Substitutions in a minibinder against a DUF86 protein

The target is a DUF86-containing protein from Desulfofervidus auxilii.

Target sequence: MILKERIIKERVKELKEVIENLKEISQLSQDEFVSSYKHYWLAERGLQLAAEILFDIGNHILAGYYKISAKDYEDILDKLKEMKVISPNLRNRLLGLGGFRNILVHEYLIIDRNKIYDELKTGLIDFEDFIKETISWLKKVK

Starting binder sequence: DSRWHVLAQYLKFASEVRKIGGTDEEKIEEIFEEKLKILKENGLSEEDIEKFKEFAKEFLEKLRSQ

The two are predicted to dock like this:
């Protein structure tokens, strides 16, 4: 119990820090963002990390508290919903996040950085809600 | 339902179109239809499918205006 909880809290802290850094980048104008690799490379890497940490938290919860081994990214989300760790609405909003993370890892170029910028402005709420629901769940299992 | 599905397929569409040089209209249409098929097979809403079409149209318009 104590080791399971500590790992999850550490990952939540890491996810919060990544999201705060992404929020700082989102304060740039769109022109400032797309004109400098220092901004859009960090945002792309930050979004990749945020997705990876989210799924790592999910795996730790499923394995540590429920003894469930998920098959892939989408199965993690399904199992978290089934165990009521996250709401059905949040699960639906997170669908495709694994596919998006895979694009960031495997695609040689992200051609439309304006769309990445748009996600910094409006997409981070999905990660924030995941943090909120995870913290809420963690309080219940104590 | 999910912006992440739409975003992923759009970014892959744009990357593939750019890799072929962006001038082969027949191949561009094939790439577009392939991504659209994937979205439909994953059961995305009509709203999400229209977002993908809108993103692809905007991308192609910018590409052709240059």
């Amino acid at each position: 119990m104590i080791l399971k909880e500590r790992i999850i809290k550490e990952r939540v802290k890491e996810l919060k820090e990544v999201i705060e850094n992404l929020k700082e980048i989102s304060q740039l104008s769109q022109d400032e963002f797309v004109s400098s690799y220092k901004h859009y490379w960090l945002a792309e890497r930050g979004l990749q990390l945020a997705a990876e940490i989210l799924f790592d938290i999910g795996n730790h919860i499923l394995a540590g508290y429920y003894k469930i081994s998920a098959k892939d990214y989408e199965d993690i989300l399904d199992k978290l919903k089934e165990m009521k760790v996250i709401s059905p609405n949040l699960r639906n909003r997170l669908l495709g996040l694994g596919g998006f993370r895979n694009i960031l890892v495997h695609e040689y170029l992200i051609i439309d950085r304006n769309k990445i910028y748009d996600e910094l402005k409006t997409g981070l709420i999905d990660f924030e809600d995941f943090i909120k629901e995870t913290i809420s769940w963690l309080k219940k299992v104590k | 339902d999910s912006r992440w599905h739409v975003l992923a397929q759009y970014l892959k569409f744009a990357s593939e179109v750019r890799k072929i040089g962006g001038t082969d209209e027949e191949k561009i249409e094939e790439i577009f239809e392939e991504k659209l098929k994937i979205l439909k097979e994953n059961g995305l809403s009509e709203e999400d499918i229209e977002k993908f079409k809108e993103f692809a149209k905007e991308f192609l318009e910018k590409l052709r205006s240059q």

All structures and outcomes here are computed predictions, not measurements, and real binding may differ.

The first candidate carries R3N and Y10H. Of the two, this variant and the starting design that serves as our reference, the better predicted binder is by far the reference. In the binder's first helix, Arg3 forms a salt bridge with target Glu119, while Tyr10 hydrogen-bonds to target Asp112 and rests against Lys115. The variant cannot be placed reliably on the target. Its shorter side chains may fall short of these acidic partners, but we cannot divide the blame between them.

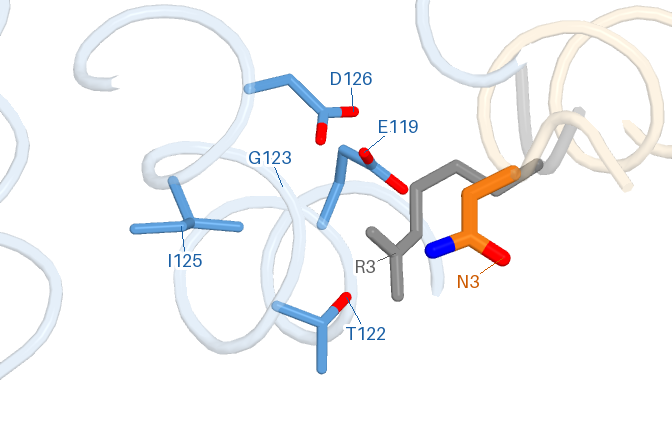
R3N near target Glu119, Thr122 and Asp126, with the old side chain in gray, the new one in orange and target residues in blue. Throughout, dashed lines are the polar contacts of just the one model drawn; the discussion ignores those that don't recur across predictions.

With L7M and Y10N, predicted binding is far worse than that of the reference. Binder Leu7, one helical turn from Tyr10, lies against target Phe100, Lys115 and Glu119. Again no dependable arrangement of the complex emerges. Methionine is hydrophobic but more flexible than leucine, and asparagine lacks the ring and reach of tyrosine, so either could loosen this face of the helix.

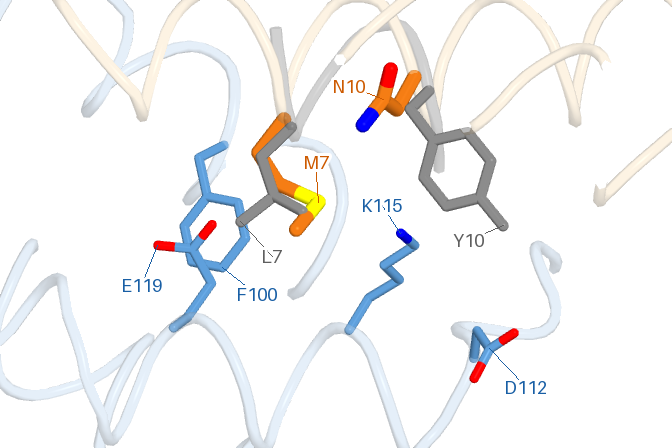
L7M and Y10N with target Phe100, Asp112, Lys115 and Glu119.

Set against the reference, the D1S candidate ranks higher for predicted binding and becomes the new reference. Whether aspartate or serine, the binder's N-terminal residue only grazes target Asn92 and Arg93. Binder Ser2 also loses a hydrogen bond to the backbone of target Arg93. The contacts do not explain the gain.

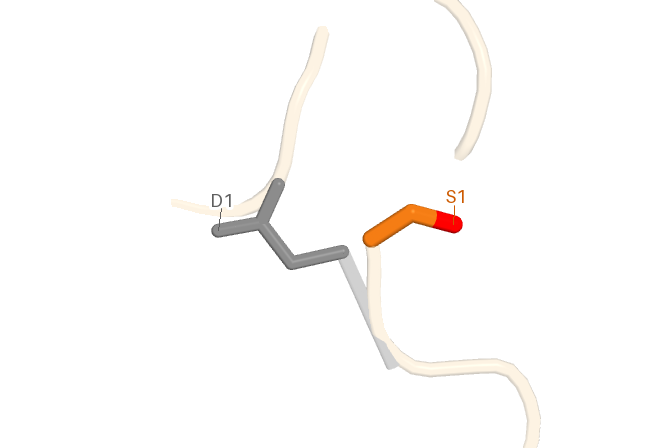
D1S, with no target residue near enough to be drawn.

Next come R3K and E58M. Between this candidate and the reference, the reference is expected to bind better. Binder Lys3 forms its salt bridge with target Asp126, whereas arginine paired with Glu119. In the binder's third helix, Glu58 pairs with target Lys115, but the uncharged Met58 finds no lasting partner. Either the shifted salt bridge or the missing one could account for the decline.

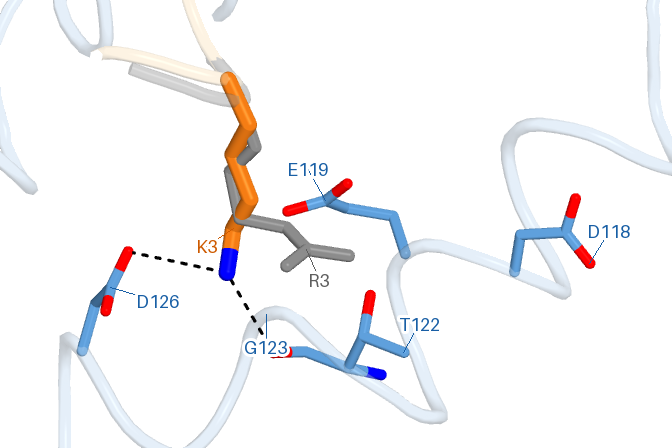
R3K with target Glu119, Thr122 and Asp126.

After S2Q and R3H, modelled binding is better than that of the reference, and both substitutions are carried forward. In the binder's N-terminal loop, Gln2 stays against target Leu95 and trades serine's hydrogen bond to that residue's backbone for one to Asn92. Binder His3 gives up arginine's salt bridge but hydrogen-bonds to both target Glu119 and Asp126. A ring with two nitrogens may suit the space between these carboxylates, although glutamine could also be responsible for the gain.

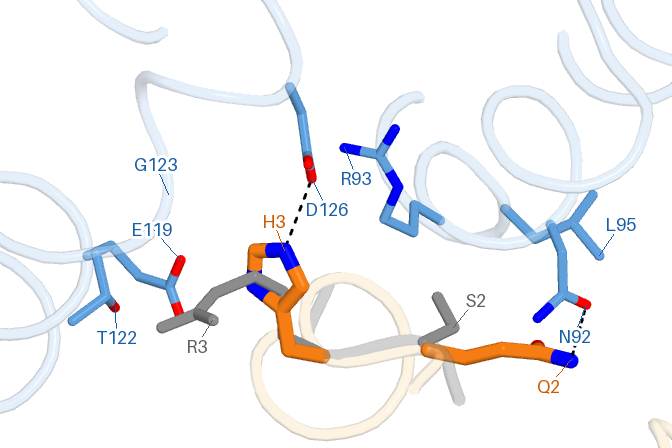
S2Q and R3H with target Asn92, Leu95, Glu119 and Asp126.

Compared with the updated reference, H3V ranks lower for predicted binding. Valine's side chain cannot form hydrogen bonds, so the links to target Glu119 and Asp126 give way to a faint contact with Glu119. Because this substitution comes alone, it supports the inference that histidine's polar contacts are useful at binder position 3.

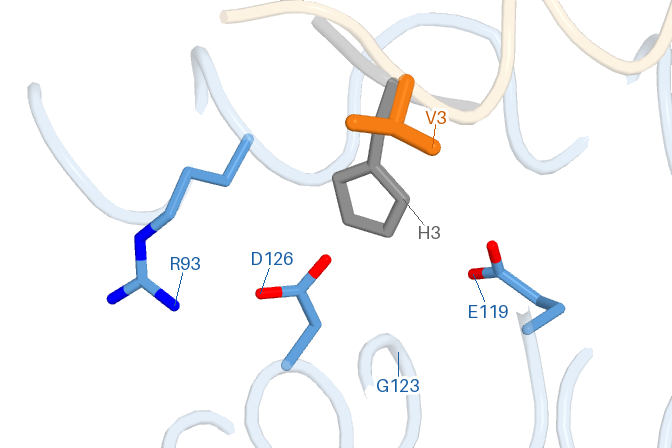
H3V with target Glu119, Gly123 and Asp126.

Of the reference and a candidate carrying S1E and Q2S, the better computed binder is the reference. Binder Glu1, like serine, merely brushes target Asn92 and Arg93. Restoring Ser2 exchanges the hydrogen bond to target Asn92 for the earlier one to the Leu95 backbone. Glutamine's reach may matter, but so may an acidic first residue, given the earlier benefit of replacing Asp1.

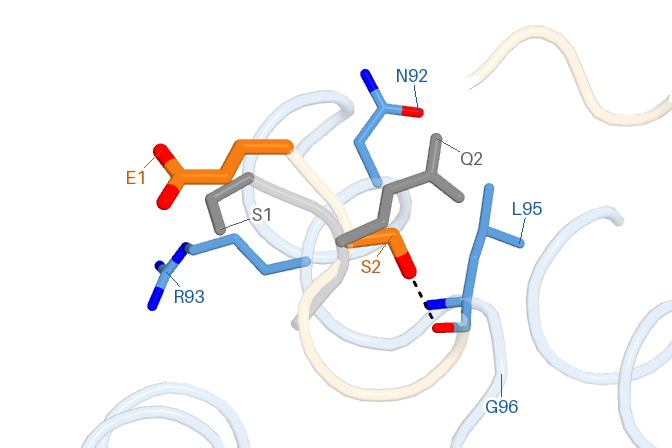
S1E and Q2S with target Asn92, Arg93 and Leu95.

With S1W, binding is predicted to be worse than that of the reference. Tryptophan loses even serine's glancing contact with target Asn92 and Arg93. Elsewhere, binder Leu11 gains contact with target Asp112, and binder Lys12 gains a salt bridge with target Glu107. These changes do not readily explain the decline, and they show that added contacts need not mean a better design.

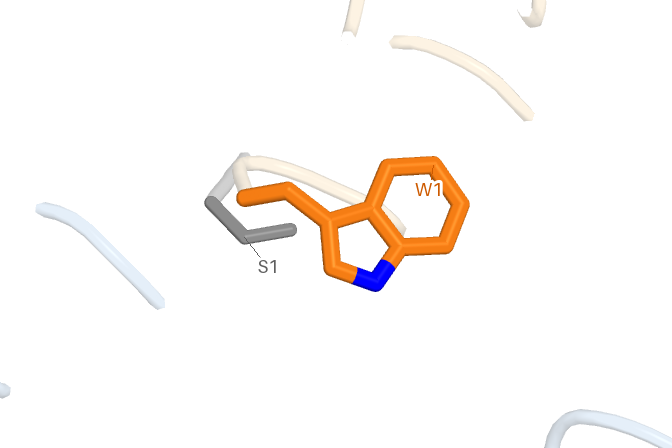
S1W, with no target residue within drawing distance.

Judged against the reference, the candidate with W4Y and Y10P ranks far lower for predicted binding. Binder Trp4 nestles among target residues including Leu97, Phe100, Gly123 and Phe127, and hydrogen-bonds to Asp126. Binder Tyr10 engages target Asp112 and Lys115. The variant has no trustworthy placement from which to read contacts. Tyrosine may underfill the tryptophan site, while proline removes a hydrogen-bonding side chain and tends to disrupt helices.

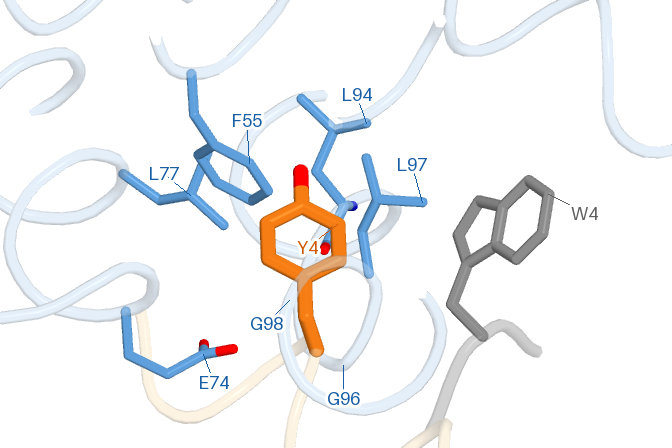
W4Y, with the variant laid onto the earlier design's pose, near target Leu94, Gly96 and Leu97.

Now consider S15I with T23K. Of this candidate and the reference, the better predicted binder is the candidate, which takes over as reference. In the first helix, binder Ser15 hydrogen-bonds to target Glu107, whereas Ile15 packs against it, plausibly using the nonpolar stem of the glutamate. Binder position 23 lies in a loop and has no sustained target contact before or after. Meanwhile binder His5 stops packing against target Leu95. Location makes Ile15 the likelier contributor, but its effect is not isolated.

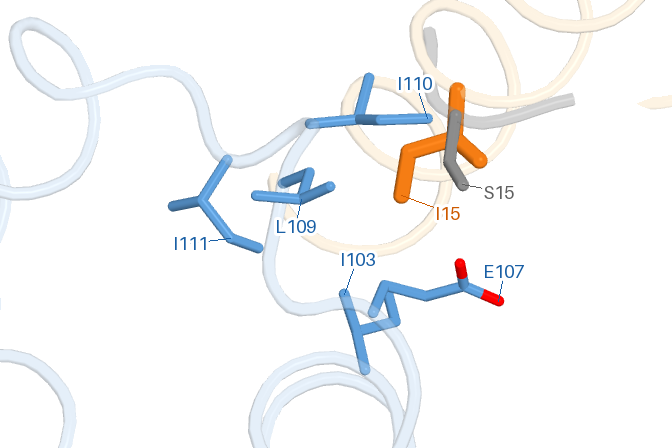
S15I with target Ile103, Glu107 and Ile111.

After L11K, computed binding is far worse than that of the reference. Binder Leu11 sits midway along the first helix against target Phe100 and Ile103, and with lysine there the complex has no reliable predicted arrangement. The likely cause is the cost of stripping water from a charged group to press it against a hydrophobic surface.

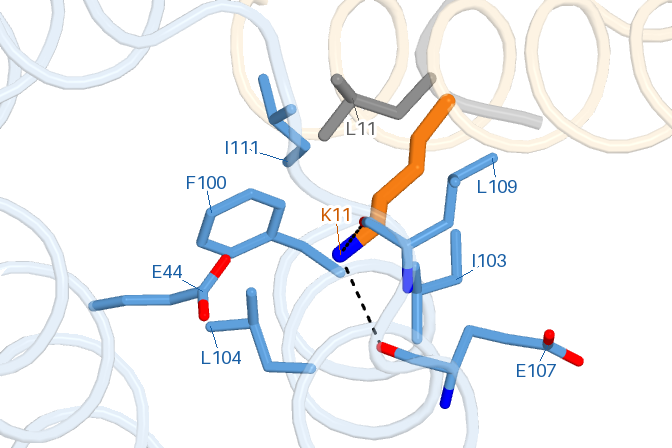
L11K with target Phe100, Ile103, Leu104 and Glu107.

Relative to the reference, the candidate with H5F and E47A ranks higher for modelled binding, so both substitutions are kept. Binder Phe5 retains histidine's backbone hydrogen bond with target Leu95 and its contact with Gly96, and adds packing against Leu95. A nonpolar ring plausibly suits that leucine. Binder position 47, in the third helix, makes no persistent target contact in either form, although alanine could help by favoring the helix.

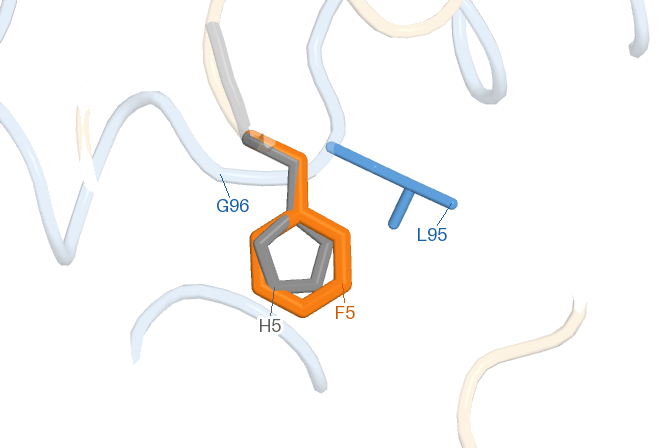
H5F beside target Leu95 and Gly96.

Between the reference and a candidate with S1F and A8L, the reference is predicted to bind better. Binder Phe1 only skims target Arg93. Binder Ala8 fits against target Phe100, whereas Leu8 meets Gly96, Gly99 and Ile103. Binder Ile15 gains contact with target Ile103, but Lys12 loses it, and binder Tyr10 loses both its hydrogen bond and its packing with target Asp112. The extra bulk at position 8 may displace the helix, though Phe1 could share the blame.

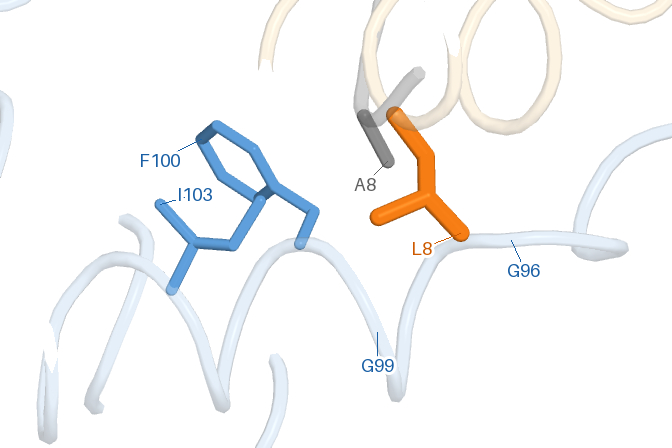
A8L with target Gly96, Gly99, Phe100 and Ile103.

With F5H and K19Y, expected binding is worse than that of the reference. Here binder His5 makes the same contacts with target Leu95 and Gly96 as phenylalanine does. Near the far end of the first helix, binder Lys19 forms a salt bridge with target Glu107, while Tyr19 has no stable contact. The lost charge pair is the more visible explanation, but a less hydrophobic ring at position 5 may also contribute.

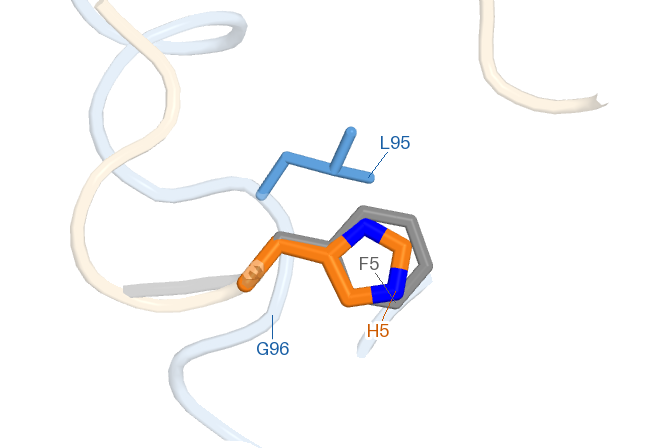
F5H beside target Leu95 and Gly96.

Weighed against the reference, the candidate with Q2H and F55S ranks about equally for predicted binding, and the reference is retained. Binder Gln2 by now has only marginal contact with target Asn92 and Leu95, whereas His2 packs against both. In the third helix, binder Phe55 leans on target Lys115, which Ser55 scarcely reaches. A gain may offset a loss, or neither substitution may matter much.

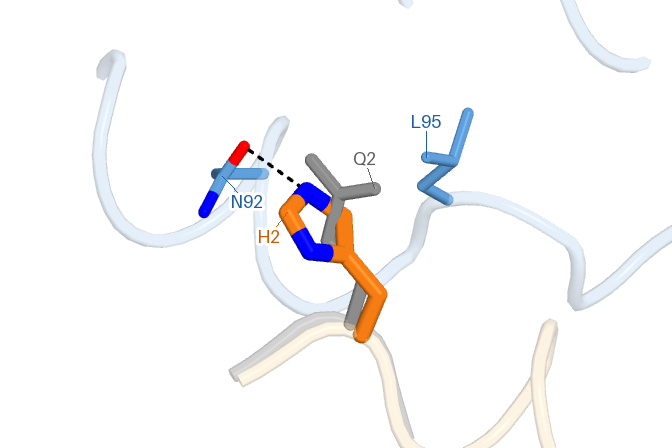
Q2H with target Asn92 and Leu95.

Of the reference and a candidate combining W4Y with K12L, the reference is by far the better predicted binder. Binder Tyr4 still meets target Leu97 and Phe100, but loses contact with Phe127 and hydrogen-bonds to the Gly123 backbone instead of Asp126. Binder Leu12 touches target Ile103 just as lysine does, while the salt bridge from binder Lys19 to target Glu107 disappears. Both candidates containing W4Y fare very poorly, which suggests that tryptophan's larger ring and its NH group matter, although neither tests that substitution alone.

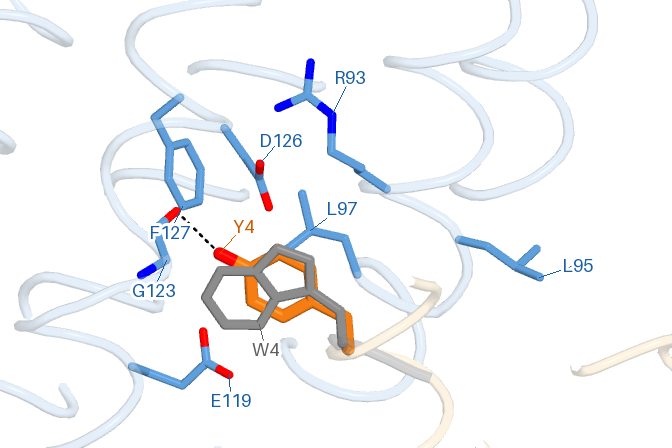
W4Y with target Leu97, Gly123, Asp126 and Phe127.

The best design overall carries D1S, S2Q, R3H, H5F, S15I, T23K and E47A. It is predicted to bind far better than the starting design, and its interface is modelled with confidence.

Final binder sequence: SQHWFVLAQYLKFAIEVRKIGGKDEEKIEEIFEEKLKILKENGLSEADIEKFKEFAKEFLEKLRSQ

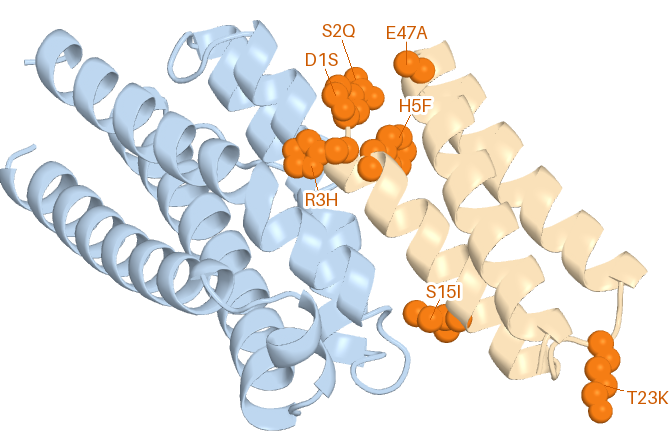
The whole final complex, with the target in pale blue, the binder in pale orange and the side chains that differ from the start as orange spheres.

Against this target, the predictions favor a binder whose first helix presents a closely fitted hydrophobic face. Tryptophan at position 4 sits among target Leu97, Phe100 and Phe127 and bonds to Asp126. Leucines at 7 and 11, with a small alanine at 8, cover target Phe100. Phenylalanine at 5 and isoleucine at 15 extend the packing, though each was adopted alongside another substitution.

Around that face, the predictions favor polar partners for the target's charges: binder His3 for Glu119 and Asp126, binder Tyr10 for Asp112, binder Lys19 for Glu107 and binder Glu58 for Lys115. At the binder's N-terminus, serine followed by glutamine does well.

The clearest things to avoid, each shown by a single substitution, are lysine at binder position 11, valine at 3, and aspartate or tryptophan at 1. With less certainty about the cause, the paired substitutions also argue against replacing Trp4 or Tyr10, enlarging Ala8, or giving up the salt bridges at positions 19 and 58.